Side-chain replacements in an antibody Fv against a bacterial ThiamineS protein

The target is a bacterial ThiamineS protein, or possibly one domain of it. The site spans exposed strands, a short helical stretch and neighbouring loops, including the C-terminal tail.

Target sequence: MKIEVKLFANFREFLPPESNGYSVFLDVETGTTIGRVLEILKIPESIPMLTLVNGIHRKFQDTMQAGDVLSLFPPVAGG

Starting antibody Fv: VH: QVQLQETGGGLVQPGGSMKISCVTSGFTLSDYFMSWVRQSPGKGLEWVAEIFSKEFGWTTYYAPSVKGRFTVSRDDSQNMVYLQMNNLRAEDTGIYYCAQNKDEGGALEYWGQGTTVTVSS VL: DIVLTQTPLTLPVSPGQRATISCRASQSRKKYSSLLVNWYQQKPGQPPKLLVHANKNLASGVPARFSGSGSGTDFTLTIHPVEPEDFATYYCQQDTYLPYTFGGGTKLEIK

Folding the sequences together gives this model.
């Protein structure tokens, strides 16, 4: 299944060099979790982050669906 | 046609407060990230703050030099972006630009003409 | 913070020539494999104008004589051929790491 991953601010360093600069499309297996997507992109789970799927906050154990847009960005300033 | 207009600048004493505004038109503000950037002869261009669109929960980010003193906010229904500046210092002096971020990135596609903030005793 | 160093500070060129402006990022971060760098043009009394975003993509309405390139920590804005309206100050900006930072500028001057 195909998903889009948008990486913001400090997370942009994990995009492939030839991406459009803001996102990457991945082909992943059905049942793939957000945590598994982080592994595929080599993003450490220890980095503080907010994770949104289609604009809604989700957790690392939640599964992705075909056509989903996953967005990762640092927590608000001050935190 | 995208238009951004900053207002509310002026002279303020060190330690004072000021709120500047950005009036927007020609786009649906709630769909866009917005930023504040300032420019001064001594420091050049300096990113100040960013506020995400509604889809991303209006999340905010600040430069370390202003964190804890400045607050960016928006009123999407009024087409307004704001910057509340507290405990102002001489080094905060400059031209403050409101800008529309491109494609949920940090590139700034449209800029206002700027409003001048002068912090002087 | 990522420091962006632009060279040269002042670049005299004649119309019709090629101008090449360099932006180099500091090496202070792990996983520094792909910074995203944007380029702006600024004329006196005006705000900056976006020319290039994400290293190489031209902003809307920007003429094809402008091009961006580079990767890692070394980035270049090229103008060929230089036109009279291109004499201005040019800034690079990185938007990969908070805080976003700008270069100090390169003034393109008529030779």
């Amino acid at each position: 299944m195909k998903i889009e991953v948008k990486l913001f601010a400090n997370f942009r360093e994990f995009l492939p060099p030839e991406s459009n600069g803001y996102s990457v499309f991945l082909d992943v297996e059905t049942g793939t979790t957000i945590g598994r997507v982080l592994e595929i992109l080599k993003i450490p789970e220890s980095i503080p982050m907010l994770t949104l799927v289609n604009g809604i906050h989700r957790k690392f154990q939640d599964t992705m669906q075909a056509g989903d847009v996953l967005s990762l960005f640092p927590p608000v300033a001050g935190g | 046609q995208v238009q951004l207009q900053e207002t509310g600048g002026g002279l303020v004493q060190p330690g004072g407060s000021m709120k500047i505004s950005c009036v927007t038109s020609g786009f649906t503000l709630s769909d866009y990230f917005m930023s504040w950037v300032r420019q001064s002869p001594g420091k050049g261009l300096e990113w100040v703050a960013e506020i995400f669109s509604k889809e991303f929960g209006w999340t905010t980010y600040y430069a370390p030099s202003v964190k804890g003193r400045f607050t960016v906010s928006r009123d999407d229904s009024q087409n307004m972006v704001y910057l509340q500046m507290n405990n102002l210092r001489a080094e905060d002096t400059g031209i403050y630009y409101c800008a529309q971020n491109k494609d949920e990135g940090g590139a700034l596609e449209y800029w206002g003409q700027g409003t001048t903030v002068t912090v002087s005793s | 913070d990522i420091v962006l160093t632009q060279t040269p500070l002042t670049l005299p060129v004649s119309p019709g020539q090629r101008a090449t402006i360099s932006c180099r990022a500091s090496q202070s971060r792990k996983k520094y494999s792909s910074l995203l760098v944007n380029w702006y043009q600024q004329k006196p009394g005006q705000p900056p104008k976006l020319l290039v975003h994400a290293n190489k993509n031209l902003a809307s309405g920007v003429p094809a004589r402008f091009s961006g390139s580079g990767s890692g920590t070394d980035f270049t804005l090229t103008i060929h051929p230089v036109e009279p309206e291109d004499f201005a100050t040019y800034y690079c900006q990185q938007d990969t790491y908070l805080p976003y930072t700008f270069g100090g500028g390169t003034k393109l001057e008529i030779k």

Heavy-chain residues carry the prefix H: and light-chain residues L:, numbered sequentially along each chain rather than by an antibody scheme. Unprefixed residues belong to the target. All structures and affinity changes here are computed predictions, and none is measured.

Initially, the heavy chain faces the strands, with H:Phe33, H:Phe52 and H:Phe56 around Phe8 and H:Glu104 paired with Lys6. The light chain meets Ala9, Asn10, Arg12 and Glu13. Each step modifies the template, meaning the best design so far, and is compared with it.

The first step, L:L98M in CDR-L3, is expected to enhance affinity. Leucine rests against Ala9 and hydrogen-bonds to Asn10 through its backbone. Methionine keeps only the Ala9 contact, and H:Phe52 loses touch with Phe8. An unbranched, flexible side chain may fit more comfortably here, but the contacts do not explain the gain. This variant becomes the template.

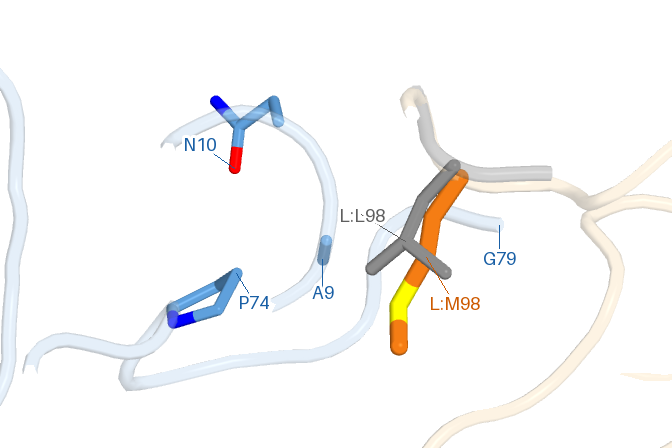
L:L98M near Ala9, Asn10, Pro74 and Gly79, with the old side chain gray, the new one orange and target residues blue. Throughout, dashed lines are the polar contacts of just the one model drawn; the text follows the consensus of the predictions, so the two can differ.

Combining H:F56I, H:G105P and L:Y32M is expected to reduce affinity sharply. The variant cannot be placed reliably on the target. In the template, H:Phe56 of CDR-H2 covers Phe8, Leu52, Ser71 and Phe73, whereas H:Gly105 only grazes Arg12 and Tyr22 and L:Tyr32 has no consistent partner. Losing the ring could be costly, as could stiffening CDR-H3 with proline, and this step cannot separate the causes.

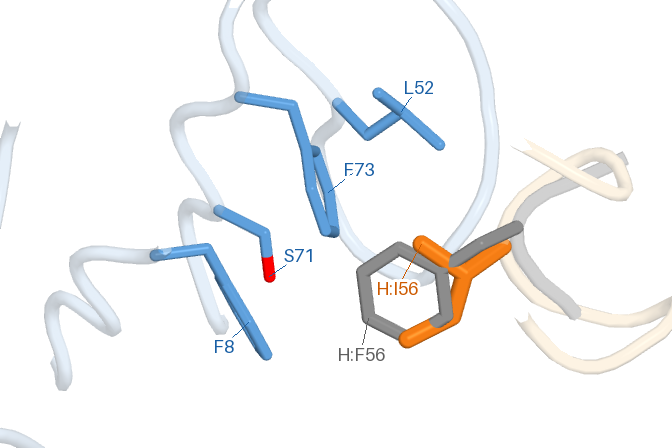
H:F56I with Phe8, Leu52, Ser71 and Phe73.

With H:E104Q, L:T96I and L:P99N together, affinity is expected to stay about the same. In CDR-H3, glutamine trades the Lys6 salt bridge for a hydrogen bond, stays against Phe8 and reaches Tyr22. In CDR-L3, L:Ile96 meets Glu13 where threonine meets Arg12, and position L:99 has no stable contact either way. The binder shifts, so gains and losses may cancel. The template is retained.

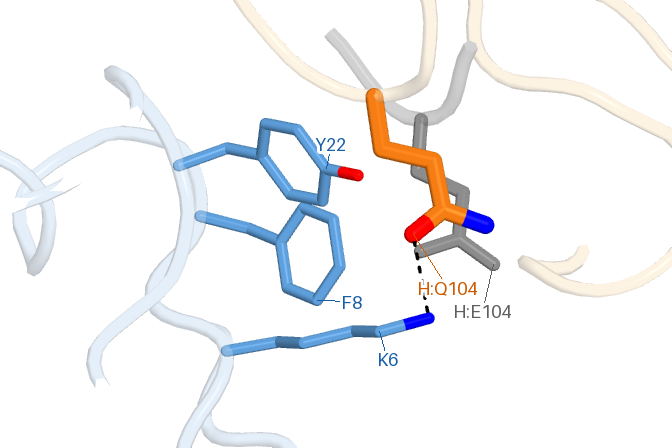
H:E104Q with Lys6, Phe8 and Tyr22.

A large reduction in affinity is expected from H:F56A alone. No dependable binding arrangement emerges. A methyl group cannot span the patch from Phe8 to Phe73, which suggests that the phenyl ring anchors the antibody by burying this mostly nonpolar surface.

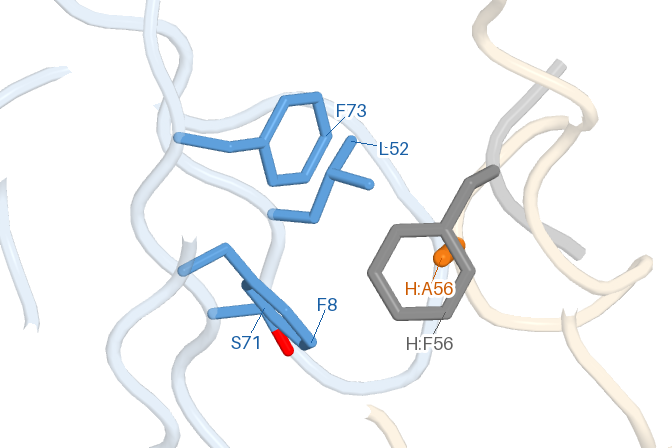
H:F56A with Phe8, Leu52, Ser71 and Phe73.

Next, H:E104R is expected to reduce affinity greatly. Glutamate pairs with Lys6 and leans on Phe8, while the arginine variant has no trustworthy placement. A longer, positive side chain beside lysine probably brings repulsion and crowding. Neutral glutamine is tolerated in its combination, so reversing the charge seems more harmful than removing it.

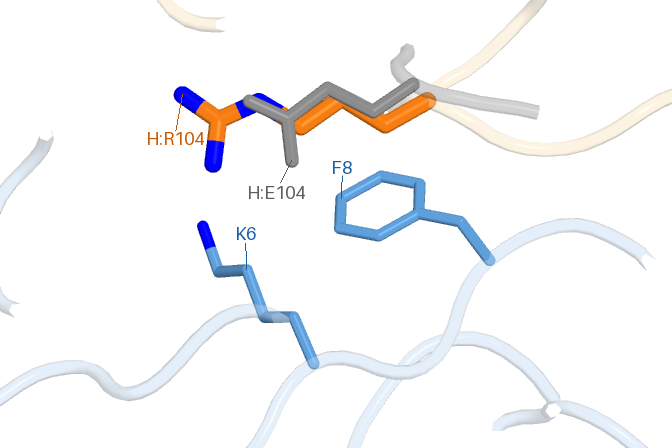
H:E104R with Lys6 and Phe8.

The set H:F52Y, H:F56N and L:S33T is also expected to reduce affinity steeply. The complex is too uncertain to read new contacts. In the template, H:Phe52 touches Phe73 and L:Ser33 just brushes Glu13. Putting a small polar amide in place of H:Phe56 is a plausible cause, given the alanine result, though the other replacements may contribute.

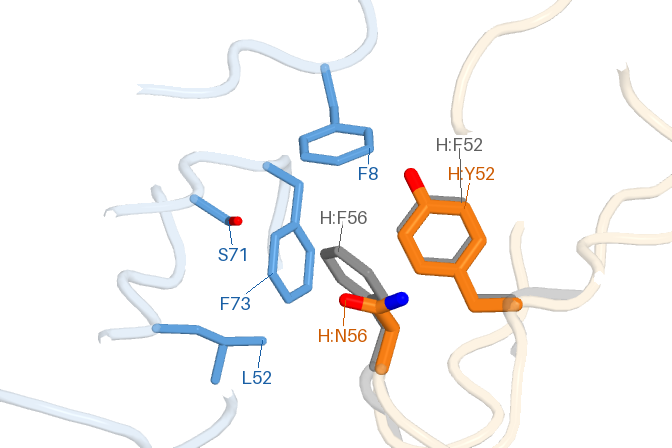
H:F56N and H:F52Y, laid onto the template's pose, with Phe8, Leu52, Ser71 and Phe73.

Adding a methyl group to CDR-H3 with H:G106A is expected to enhance affinity greatly. Both glycine and alanine make only glancing contact with Arg12, so direct contact does not account for it. The binder moves: H:Phe52 switches from Phe73 to Phe8, H:Tyr61 meets Ala9, H:Glu104 lies closer along Lys6, and H:Phe56 leaves Leu52 and Ser71. Alanine restricts backbone freedom and may steady the loop in a useful shape. This is the new template.

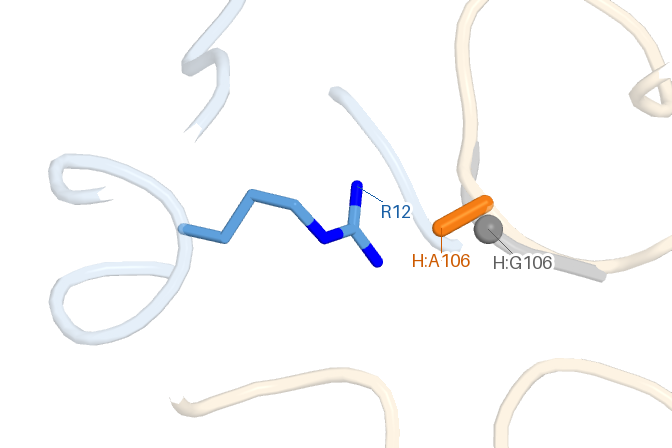
H:G106A with Arg12, the old binder laid onto the new pose.

In CDR-L1, L:S34R is expected to reduce affinity. Serine lies at the fringe of Pro17. Arginine hydrogen-bonds to the Leu15 backbone, but L:Leu36 loses its contact with Leu15. The new bond, and some added heavy-chain contacts, may not repay the cost of ordering a long, charged side chain.

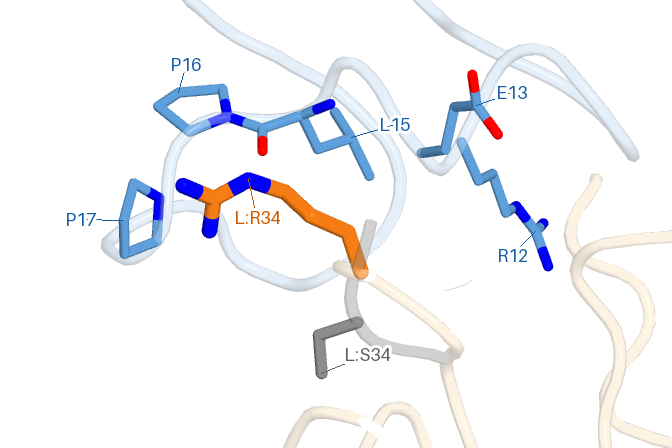
L:S34R with Arg12, Glu13, Leu15, Pro16 and Pro17, the old binder laid onto the new pose.

Together, H:F33D, L:L36F and L:D95T are expected to reduce affinity substantially. In CDR-H1, aspartate hardly reaches Phe8, which the phenylalanine ring lies against. In CDR-L3, threonine gives up both the salt bridge and the backbone hydrogen bond that L:Asp95 makes with Arg12. In CDR-L1, L:Phe36 keeps Leu15 and exchanges Pro17 for Ser19 and Gly21. The losses at Phe8 and Arg12 are the likelier causes, but neither is isolated.

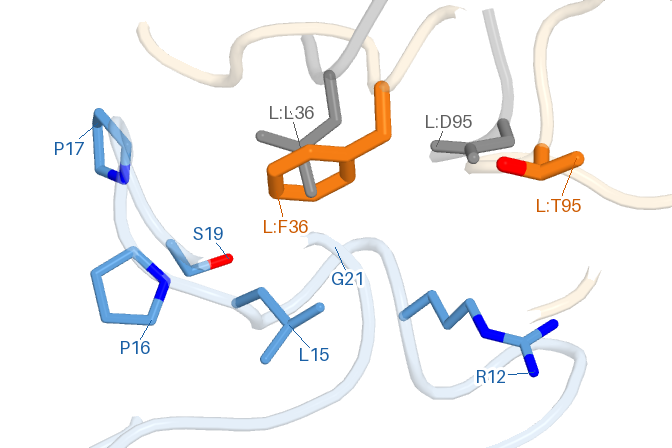
L:L36F and L:D95T with Arg12, Leu15, Pro16, Pro17, Ser19 and Gly21.

Affinity is expected to fall far with H:F52S, L:S34V and L:Y97H. The variant finds no convincing position on the target. Serine removes a ring from Phe8, histidine shrinks the CDR-L3 ring beside Glu13, and valine alters a marginal contact with Pro17. Thinning the aromatic cluster is a reasonable suspect, although the blame may be shared.

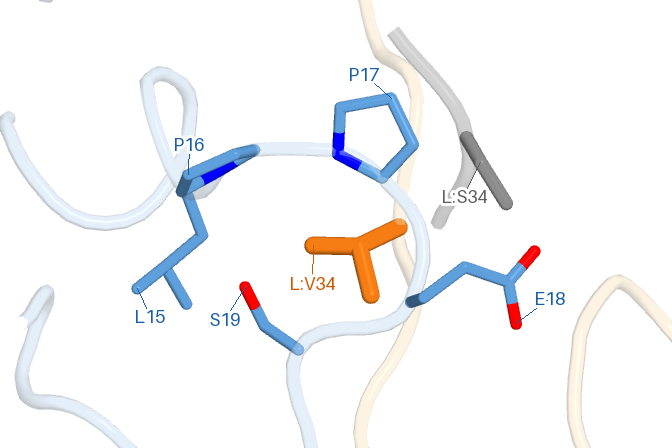
L:S34V with target residues Leu15 through Ser19.

The conservative replacement H:F56Y is expected to reduce affinity markedly. In this template the phenylalanine touches only Phe8, and tyrosine adds Leu52 and Phe73. However, the binder shifts, H:Asp103 and H:Glu104 leave Tyr22, and the salt bridge from L:Asp95 to Arg12 breaks. The hydroxyl may be hard to accommodate on a nonpolar patch, so that added local contact comes at the expense of the wider interface.

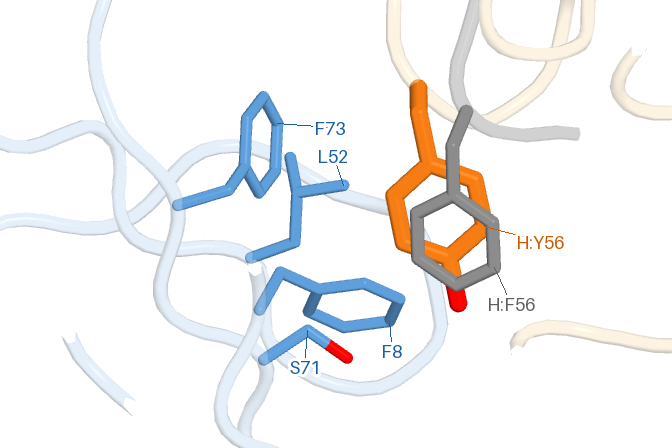
H:F56Y with Phe8, Leu52, Ser71 and Phe73.

For L:A54L in CDR-L2, a reduction in affinity is expected. Alanine skims the loop from Ser19 to Gly21, and leucine presses against Asn20 and Gly21. Other contacts appear too, but L:Leu36 again loses Leu15. This polar, backbone-rich loop may offer a bulky hydrophobic group little in return.

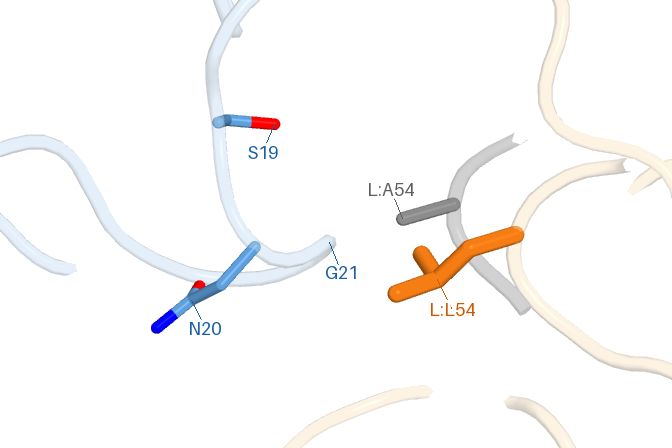
L:A54L with Ser19, Asn20 and Gly21.

Back in CDR-L1, L:S33V is expected to reduce affinity severely. Serine hydrogen-bonds to the Glu13 backbone in this template. Valine has no hydroxyl and rests on Leu15 instead. The binder shifts, and H:Asp103 and H:Glu104 come away from Tyr22. The serine's bond probably helps hold the antibody in register.

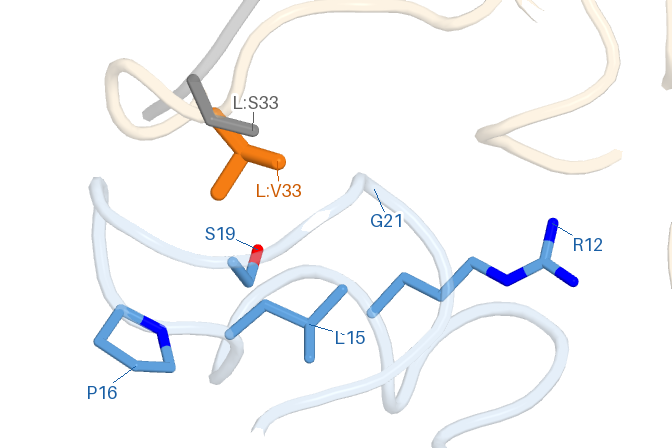
L:S33V with Arg12, Leu15, Pro16, Ser19 and Gly21, the old binder laid onto the new pose.

A large drop in affinity is expected for H:D103L in CDR-H3. Aspartate lies against Tyr22, whereas leucine finds no lasting partner. As the binder moves, H:Glu104 also loses Tyr22 and L:Leu36 loses Leu15. A nearby aromatic ring does not guarantee a home for leucine, and the aspartate may help shape the loop.

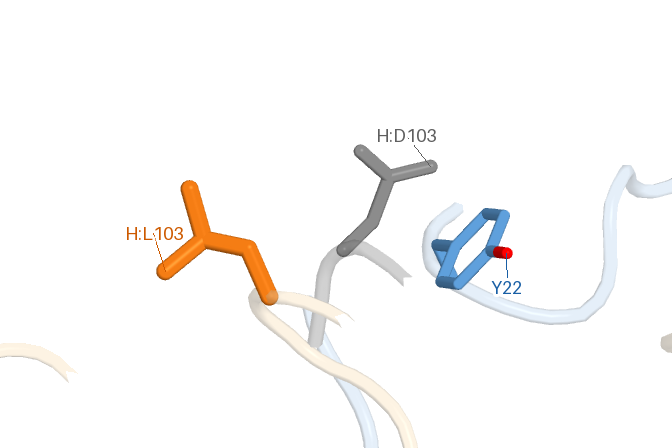
H:D103L with Tyr22.

The combination H:F52W, H:E104D and L:L36F is expected to enhance affinity. Tryptophan spans Phe8 and Phe73, where phenylalanine reaches only Phe8. The shorter aspartate releases Phe8 but keeps Tyr22 and the Lys6 salt bridge. L:Phe36 holds Leu15 and trades Pro17 for Arg12 and Gly21. In the shifted complex, H:Phe56 regains Leu52 and Ser71 and H:Tyr61 bonds to the Pro74 backbone, while H:Asp103 leaves Tyr22. Broader aromatic coverage may explain the gain, but no single replacement can be credited. All three enter the template.

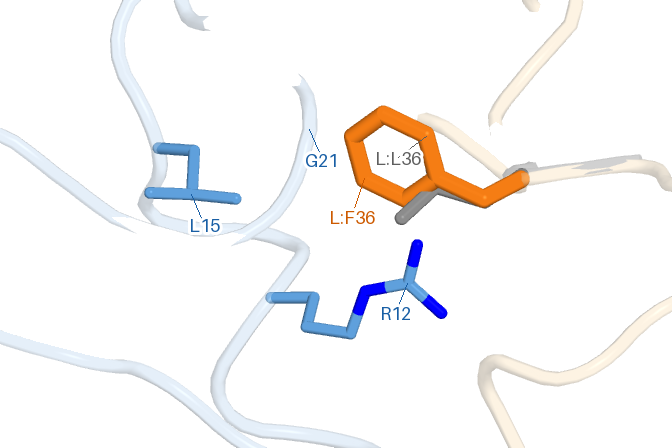
L:L36F with Arg12, Leu15 and Gly21, the old binder laid onto the new pose.

Introducing H:F56V, H:D104A and H:G105A is expected to reduce affinity heavily. Valine retains only Leu52 from the patch that phenylalanine covers. H:Ala104 touches Phe8 but gives up Tyr22 and the Lys6 salt bridge, and position H:105 stays peripheral. Both nonpolar burial and charge pairing appear to suffer.

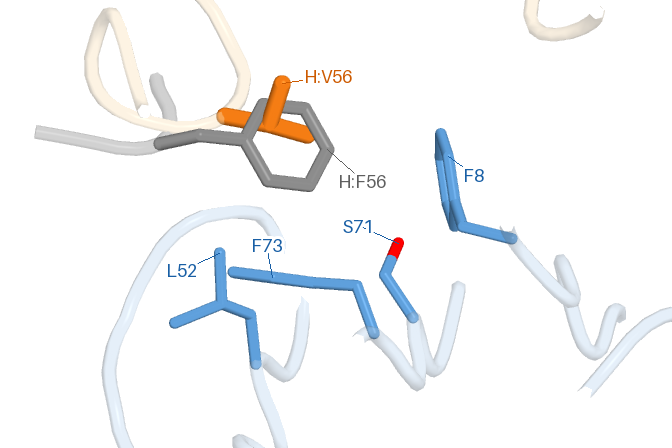
H:F56V, from the combined variant, with Phe8, Leu52, Ser71 and Phe73.

On its own, H:F56V is likewise expected to reduce affinity greatly. Valine reaches Leu52 and Phe73 but misses Phe8 and Ser71. Hydrophobicity without a broad ring seems insufficient. This replacement could account for the preceding result by itself, leaving the cost of those two alanines unknown.

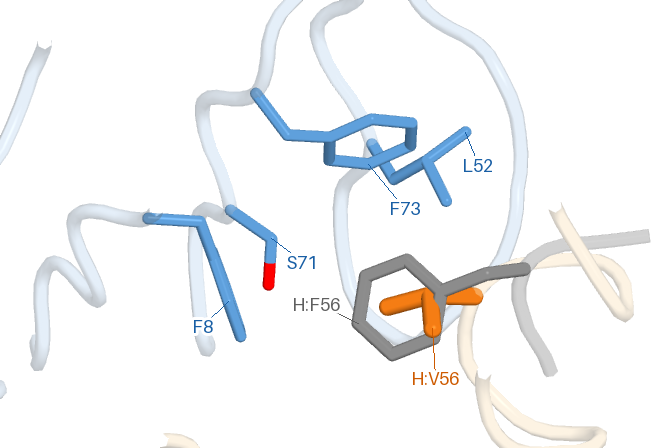
H:F56V alone with Phe8, Leu52, Ser71 and Phe73.

The best design overall carries L:L98M, H:G106A, H:F52W, H:E104D and L:L36F. Its interface is modelled with confidence, and its expected affinity is far above that of the starting Fv.

Final antibody Fv: VH: QVQLQETGGGLVQPGGSMKISCVTSGFTLSDYFMSWVRQSPGKGLEWVAEIWSKEFGWTTYYAPSVKGRFTVSRDDSQNMVYLQMNNLRAEDTGIYYCAQNKDDGAALEYWGQGTTVTVSS VL: DIVLTQTPLTLPVSPGQRATISCRASQSRKKYSSLFVNWYQQKPGQPPKLLVHANKNLASGVPARFSGSGSGTDFTLTIHPVEPEDFATYYCQQDTYMPYTFGGGTKLEIK

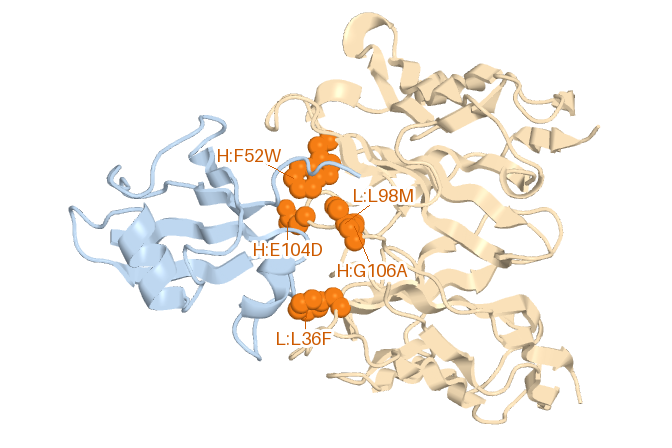
The whole final complex, with the target pale blue, the binder pale orange and side chains that differ from the start as orange spheres.

The predictions favor an aromatic cluster over Phe8 and Phe73, formed by H:Phe33, H:Trp52 and H:Phe56, with H:Tyr61 alongside at Pro74. Position H:56 looks especially demanding, since alanine, valine and even tyrosine are each predicted to cost much affinity. Around this core, the favored design sets short acidic side chains against the target's positive charges, H:Asp104 at Lys6 and L:Asp95 at Arg12. L:Phe36 covers Leu15, L:His53 and L:Ala54 meet Tyr22, and L:Thr96 and L:Tyr97 hydrogen-bond to Asn10 and Glu13, respectively.

The predictions also favor alanine at H:106, methionine at L:98, and keeping polar L:Ser33 and H:Asp103 rather than swapping in aliphatic side chains. They argue against a positive charge facing Lys6, arginine at L:34 and leucine at L:54, and against accepting a new local contact when it disturbs the rest of the interface.